# A minibinder for a Thorsellia thiosulfate sulfurtransferase

The surface this binder covers on Thorsellia thiosulfate sulfurtransferase combines helices, a short stretch of strand and neighbouring loops, with both hydrophobic and polar side chains. The binder, a 76-residue miniprotein, meets it with two helices.

Target sequence: MTQEFKAIGIEEARKLIEEGAVLLDIRDIQTYQMIRHANALHLTNDSVSHYLTTLEFESPILIVCYHGHSSQNVAQFFAESGFSAVFSVNGGMTAWAQLFPDDCIEGSL

Starting binder: QKLTKEEEKLFEKLIKKQAKLLLRFFLNFFEFRGDTPESYEEILKRTNEIAVKFGERQMKYLERKRERKEEKKKKK

The predicted pose of the binder on its target:
């Protein structure tokens, strides 16, 4: 199996989530709490070991950031770690929240 | 005790690989996000601890994958 991720669009990411994919959000805590995908889990330096030790190697894993660039580096890390179905989401949460606001939850301001 | 010589070499190789990946992840992710800095020694200790735990997991996964492949051959 290749040790590479795949960059995908938001509509394909939504379909994978319906099929049980895990969505990991790598944005800072303030932005994550302000608005995030309802199914997103927060990936941080403190939580990465938890996900490495609990996620199934064959489980689809989606990585999302602000705009879809830094998520590619993190997706490559998971792919090189041996996870076989790793994806980076093009457009990031900026595009996701604009296109599909009903997928997202917002913090109180 | 449970590991053969070949399995032991694989385990050490997996630990080394994962420790390097984790070190890059923490340094790049930490730098990018501006999180509270850890000392380099603390980062090294954490990467090694995680890499060992993850390596054990990888060994179990690879063994199960090999067992499934052998079961498919027997069904033929």
């Amino acid at each position: 199996m290749t040790q590479e991720f795949k960059a995908i669009g938001i509509e394909e990411a939504r379909k994978l989530i319906e099929e049980g994919a895990v969505l990991l959000d790598i944005r800072d805590i303030q932005t994550y709490q302000m608005i995030r995908h309802a199914n997103a889990l927060h990936l941080t330096n403190d939580s990465v070991s938890h996900y490495l030790t609990t996620l199934e190697f064959e489980s689809p894993i989606l990585i999302v950031c602000y705009h879809g660039h830094s998520s590619q580096n993190v997706a490559q890390f998971f792919a090189e770690s041996g996870f076989s179905a790793v994806f980076s989401v093009n457009g990031g949460m900026t595009a996701w929240a604009q296109l599909f606001p009903d997928d997202c939850i917002e913090g109180s301001l | 005790q449970k590991l053969t010589k070949e399995e032991e070499k694989l385990f050490e190789k997996l630990i080394k690989k994962q420790a390097k990946l984790l070190l890059r992840f923490f340094l790049n992710f930490f730098e990018f996000r501006g999180d509270t800095p850890e000392s380099y020694e603390e980062i090294l200790k954490r990467t090694n601890e995680i890499a060992v735990k993850f390596g054990e997991r990888q060994m179990k996964y690879l063994e199960r994958k090999r067992e499934r492949k052998e079961e498919k051959k027997k069904k033929k």

All structures and binding outcomes here are computed, and none has been measured. Each trial adds substitutions to the incumbent, the best design so far, and is compared with it. Residues belong to the binder unless identified as the target's.

## Trial 1

Is Q18R+F29D+D35E+Q58R predicted to bind more strongly or more weakly?

Far more weakly, with no reliable pose. In the starting design, F29 rests against target I26, T44 and V74, Q18 and Q58 hydrogen-bond to target S81, and D35 only grazes target N45. Putting aspartate's charge into a largely hydrophobic patch is a plausible cause, though the substitutions cannot be separated.

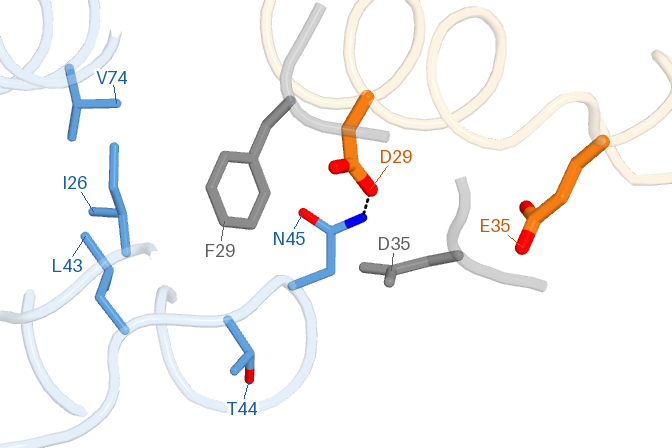
F29D and D35E near target I26, L43, T44, N45 and V74, with old side chains gray, new ones orange and target residues blue. In every panel, a dashed line is a polar contact in that particular model; the description keeps to bonds found in a majority of the models.

## Trial 2

Would you regret ordering F25K+K53R?

Probably: predicted binding falls sharply, and the model cannot place the binder with confidence. F25, on the first helix, nestles among target V48, V74 and F77, where a charged lysine would be costly to bury. K53R, beside target T53, keeps its charge and seems the milder change.

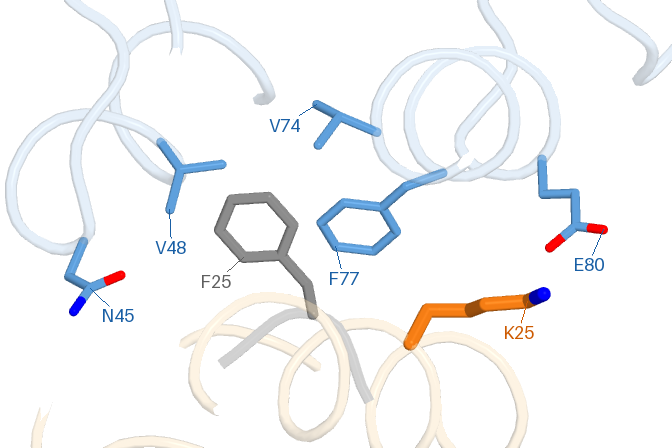
F25K near target V48, V74 and F77.

## Trial 3

Is F26H+E38R modelled as a tighter or a looser binder?

Tighter, and it becomes the incumbent. F26 lies against target N45 and V48. Histidine keeps a ring against that asparagine and adds hydrogen bonds to it. In the loop, E38 has no steady partner, whereas R38 forms a salt bridge with target D46. Both suit this polar, acidic patch, so either may be responsible. Loop residue D35 also gains a hydrogen bond to the backbone of target N45.

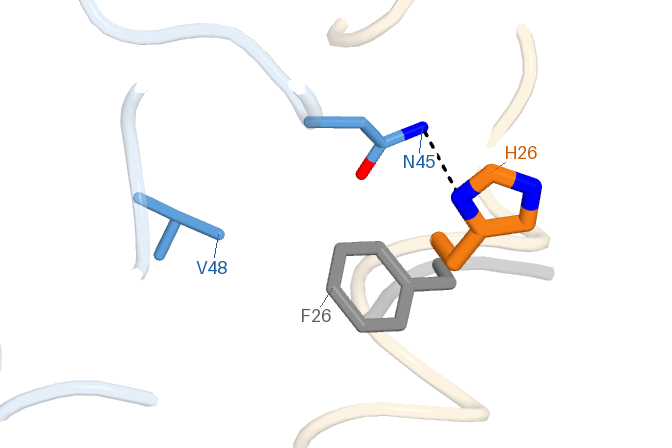
F26H beside target N45 and V48.

## Trial 4

Does F32E+R33Q make the binder stick better?

No, predicted binding worsens. F32 has no steady contact, and its replacement merely brushes target D28 and S70. R33 skims the target, while Q33 hydrogen-bonds to the backbone of target I26. However, D35 and T36 lose their hold on target N45 and D46, which may outweigh the gain.

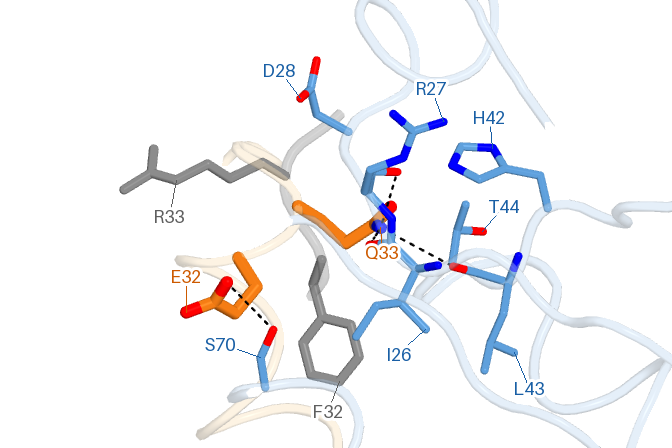
R33Q and F32E near target I26, R27, D28 and S70.

## Trial 5

What does R33Q+M59V do to predicted binding?

It weakens it greatly. Q33 hydrogen-bonds to the backbone of target I26, R27 and L43, but the D35 and T36 contacts again disappear. Position 59 has no steady target contact either way. Valine favors helices less than methionine and might unsettle the second helix, but the contacts leave the size of the drop unexplained.

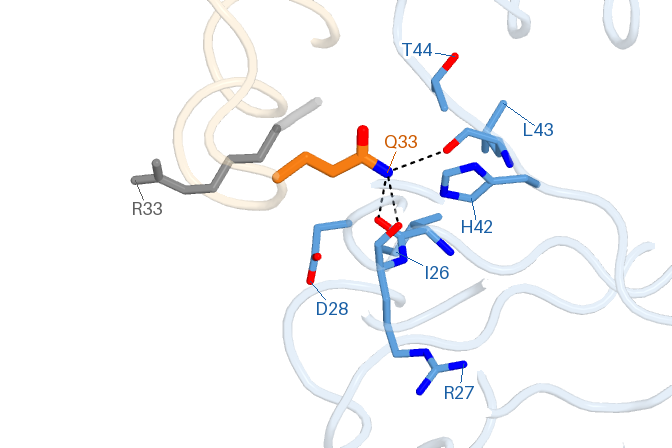
R33Q near target I26, R27 and L43.

## Trial 6

Which word fits the predicted binding of I15V+Q58R, stronger or weaker?

Weaker. Q58 lies against target F57 and hydrogen-bonds to the backbone of target S81. The longer arginine stays on that ring but bonds to target G82 instead, and T36 loses its bond to target D46. Glutamine may fit better, although I15V, away from the interface, could affect the binder's own packing.

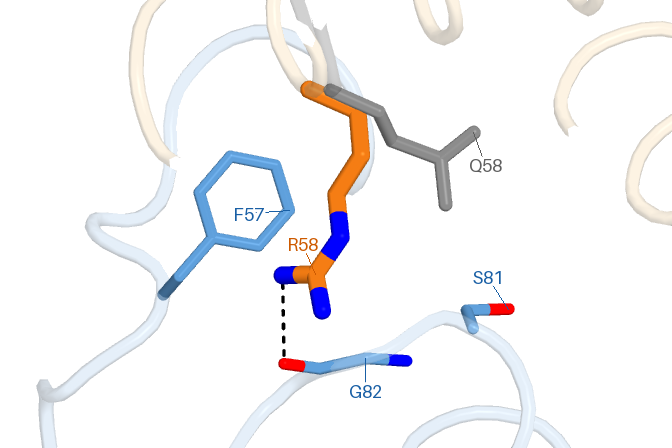
Q58R near target F57, S81 and G82.

## Trial 7

Would F30L+F32V+R46Y+Q58L be an order to regret?

Probably, since predicted binding is far worse. R46 hydrogen-bonds to the backbone of target N45 and D46; tyrosine bonds to target S49 instead and removes a positive charge from an acidic neighbourhood. L58 still touches target F57, but its side chain cannot hydrogen-bond. L30 gains contact with target N45, D35 loses it, and V32 has no steady partner. The lost polar contacts may account for the drop.

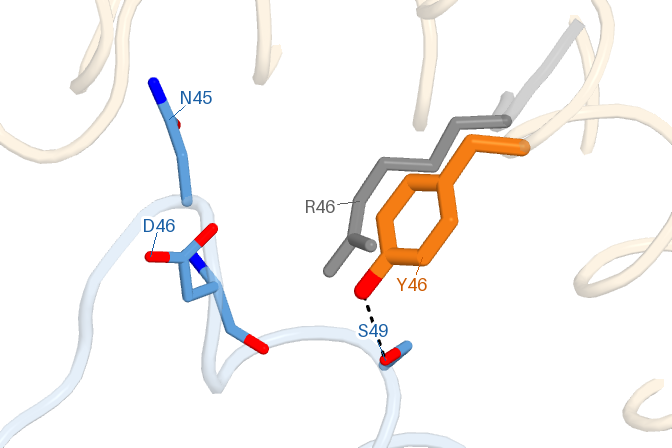
R46Y near target N45, D46 and S49.

## Trial 8

Relative to the incumbent, should F29M+Q58R bind more tightly or more loosely?

More loosely, the model predicts. F29 has no steady contact in this incumbent, while methionine reaches target I26 and N45, and F32 also engages the target. R58 preserves glutamine's contacts with target F57 and S81. F25 and D35 both lose target N45, but this mixture of gains and losses gives no clear explanation.

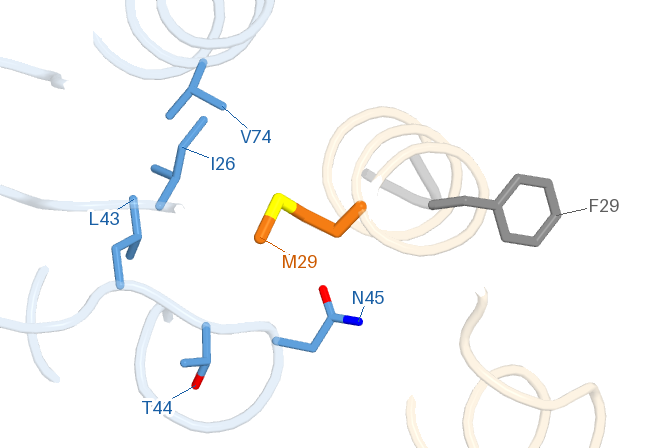
F29M near target I26, T44 and N45.

## Trial 9

Does F29M+R33Q help the binder hold the target?

Yes, predicted binding improves, and both substitutions carry forward. M29 settles against target I26, T44 and N45. Q33 replaces arginine's glancing contact with hydrogen bonds to the backbone of target I26, R27 and L43, a natural role for an amide. F32 now meets target S70, N73 and V74.

Each substitution has appeared in losing variants, so context matters: flexible methionine may let its neighbours seat more closely. D35 loses target N45 here too, so that contact appears dispensable.

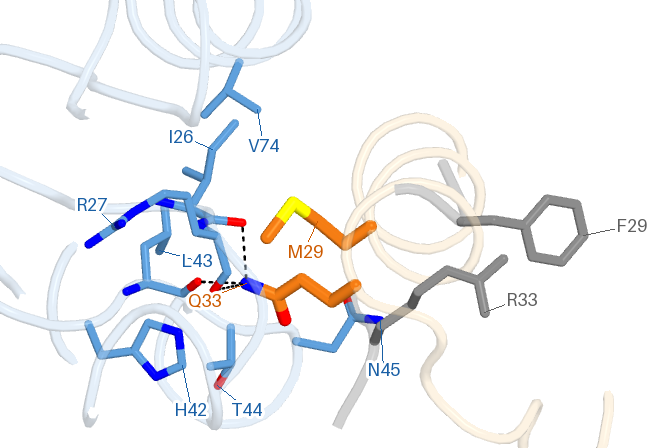
R33Q and F29M near target I26, R27, L43, T44 and N45.

## Trial 10

How does R24K+N28D+I43L+R57K affect predicted binding?

It strengthens it, giving a new incumbent. The contacts do not reveal why. K57 reproduces arginine's hydrogen bonds to the backbone of target L52, T53 and L55, where a positive group suits the carbonyl oxygens. K24 gives up a salt bridge with target E80, position 28 still just grazes target N73, and position 43 has no steady contact.

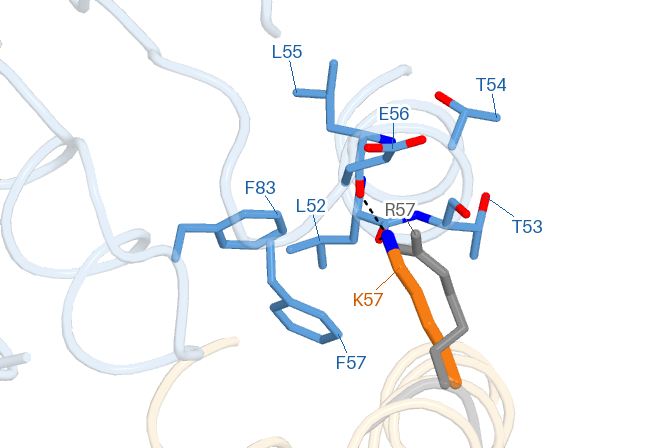
R57K near target L52, T53, L55 and F57.

## Trial 11

Is predicted binding stronger or weaker with F32E+E67K?

Neither; it is about equal, and the incumbent stays. F32 lies against target I26, S70, N73 and V74. Glutamate keeps the first contact and hydrogen-bonds to the serine, perhaps offsetting the lost packing and a lost H26 backbone bond. Position 67 has no steady contact before or after.

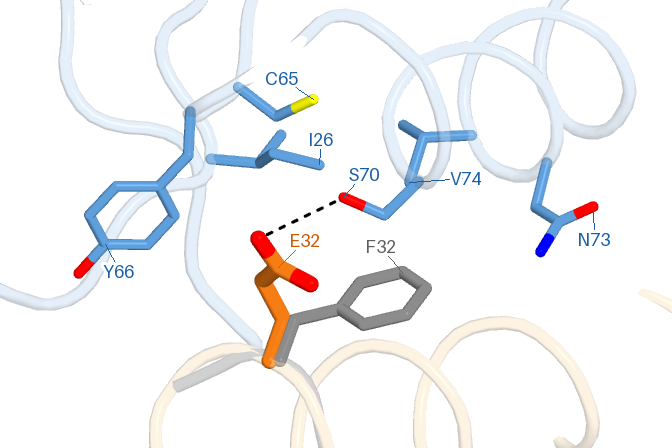
F32E near target I26, S70, N73 and V74.

## Trial 12

Is Q18Y+Y61L something you would regret ordering?

Probably; binding is predicted to worsen. Y18 loses glutamine's hydrogen bond to target S81. L61 still touches target F57 but lacks the hydroxyl that lets tyrosine bond to target E58. K57 and Q58 each lose a backbone partner too, suggesting that this end of the interface needs polar contacts alongside packing.

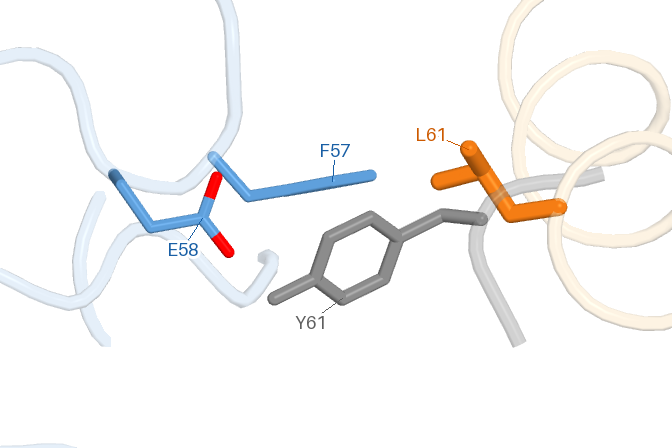
Y61L beside target F57 and E58.

## Trial 13

Does L21H+I50Y+K53T+K57I give a tighter or a looser predicted complex?

Much looser, with no convincing pose. In the incumbent, L21 touches target F77 and E80, I50 target S49, and K53 target T53. The variant makes the first position more polar, the second bulkier and the third shorter, while isoleucine cannot supply K57's side-chain hydrogen bonds. Any of these could contribute.

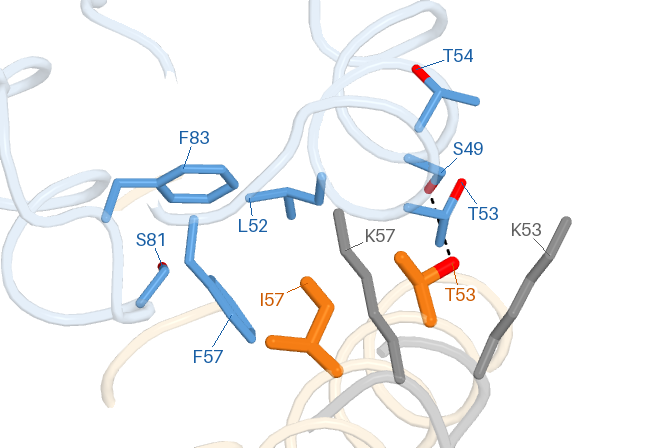
K57I and K53T near target L52, T53 and F57.

## Trial 14

Will K17R+F25R+F30Q+F32K stick better?

No, predicted binding is far worse, and no dependable pose emerges. K17 is peripheral, but the phenylalanines all contact the target: F25 at target L43, V48, V74 and F77, F30 at target N45, and F32 around target S70. As in trial 2, a charge at position 25 is a likely culprit.

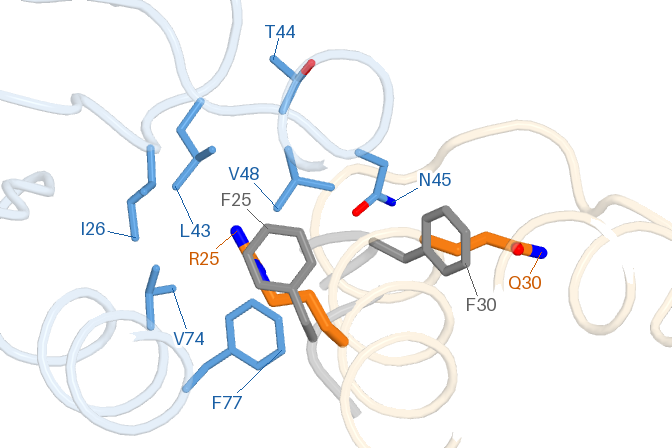
F25R and F30Q near target L43, N45, V48, V74 and F77.

## Trial 15

What does F25Q+K57T do to modelled binding?

It weakens it severely, again leaving the pose uncertain. Glutamine is neutral but still polar, a poor match for F25's hydrophobic pocket. Threonine is probably too short to reach the target backbone that K57 binds. Either loss, or both, could be responsible.

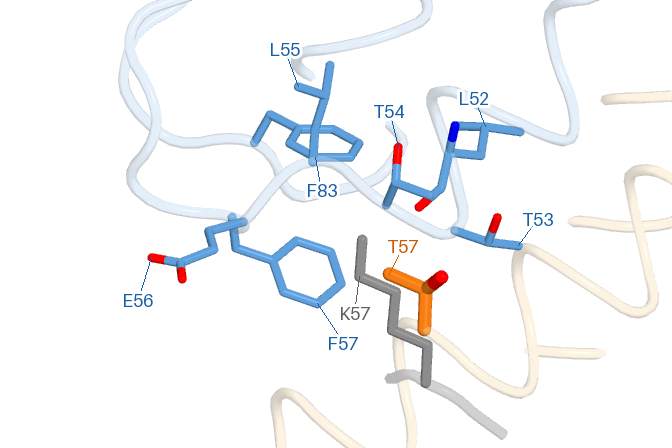
K57T near target L52, T53, L55 and F57, with the variant laid onto the incumbent's pose.

## Trial 16

Stronger or weaker: what is the prediction for L21P+Q33L?

Much weaker. P21 retains contact with target F77 but loses target E80, and proline tends to disrupt a helix. L33 touches only target D28, losing glutamine's hydrogen bonds to the target backbone. M29 and F32 also shed contacts, suggesting that the first helix sits less well.

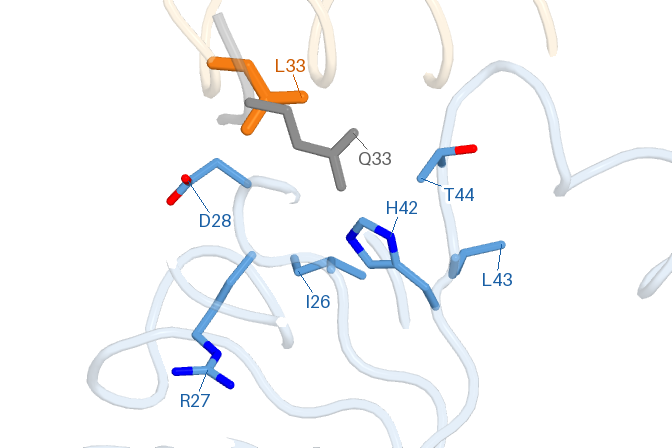
Q33L near target I26, R27, D28 and L43.

## Trial 17

Would ordering L22W+R46D bring regret?

Probably, as predicted binding drops steeply. Bulky W22 contacts target L52 instead of target F77. R46D removes a salt bridge with target D46 and introduces a like charge that may repel it. R38 picks up a salt bridge to that aspartate, apparently without making up the loss.

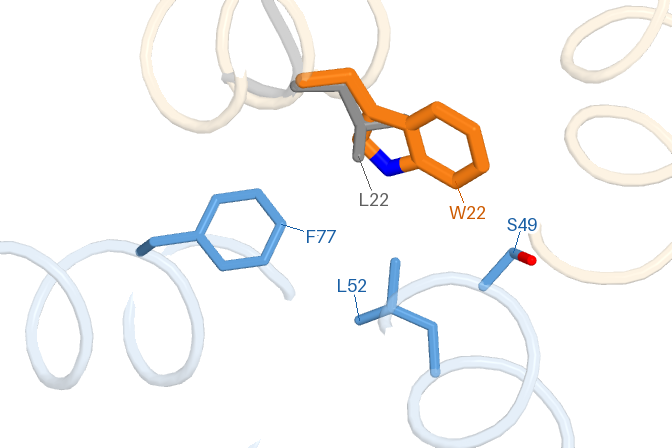
L22W near target S49, L52 and F77.

## The best design

The incumbent from trial 10 is best overall. It carries R24K+F26H+N28D+F29M+R33Q+E38R+I43L+R57K and is predicted to bind far better than the start, with a confidently modelled interface.

Final binder: QKLTKEEEKLFEKLIKKQAKLLLKFHLDMFEFQGDTPRSYEELLKRTNEIAVKFGEKQMKYLERKRERKEEKKKKK

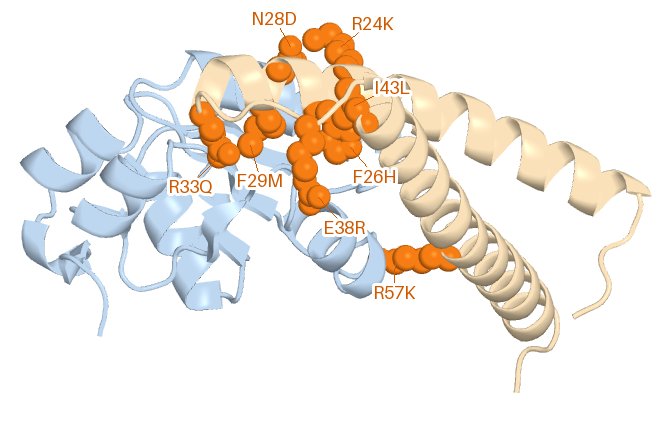
The final complex, with the target pale blue, the binder pale orange and side chains that differ from the start as orange spheres.

## What the predictions favor

Because substitutions come in groups, preferences at single positions remain inferences. The predictions favor a hydrophobic centre: F25 against target L43, V48, V74 and F77, flanked by L21 and L22. F54, never varied, covers target L52, F57 and F83. Further along the first helix, they favor H26 bonding to target N45, and M29 paired with Q33, whose amide reaches the target backbone. Position 32 appears more tolerant.

Around this centre, they favor Q18 and Q58 at target S81, R46 facing target D46, a long basic side chain at 57 for the backbone of target L52, T53 and L55, and Y61 at target F57 and E58.

They argue against polar or charged residues at 25, proline in the first helix, tryptophan at 22, an acid at 46, and replacing the hydrogen-bonding side chains at 33, 57, 58 or 61 with purely hydrophobic ones.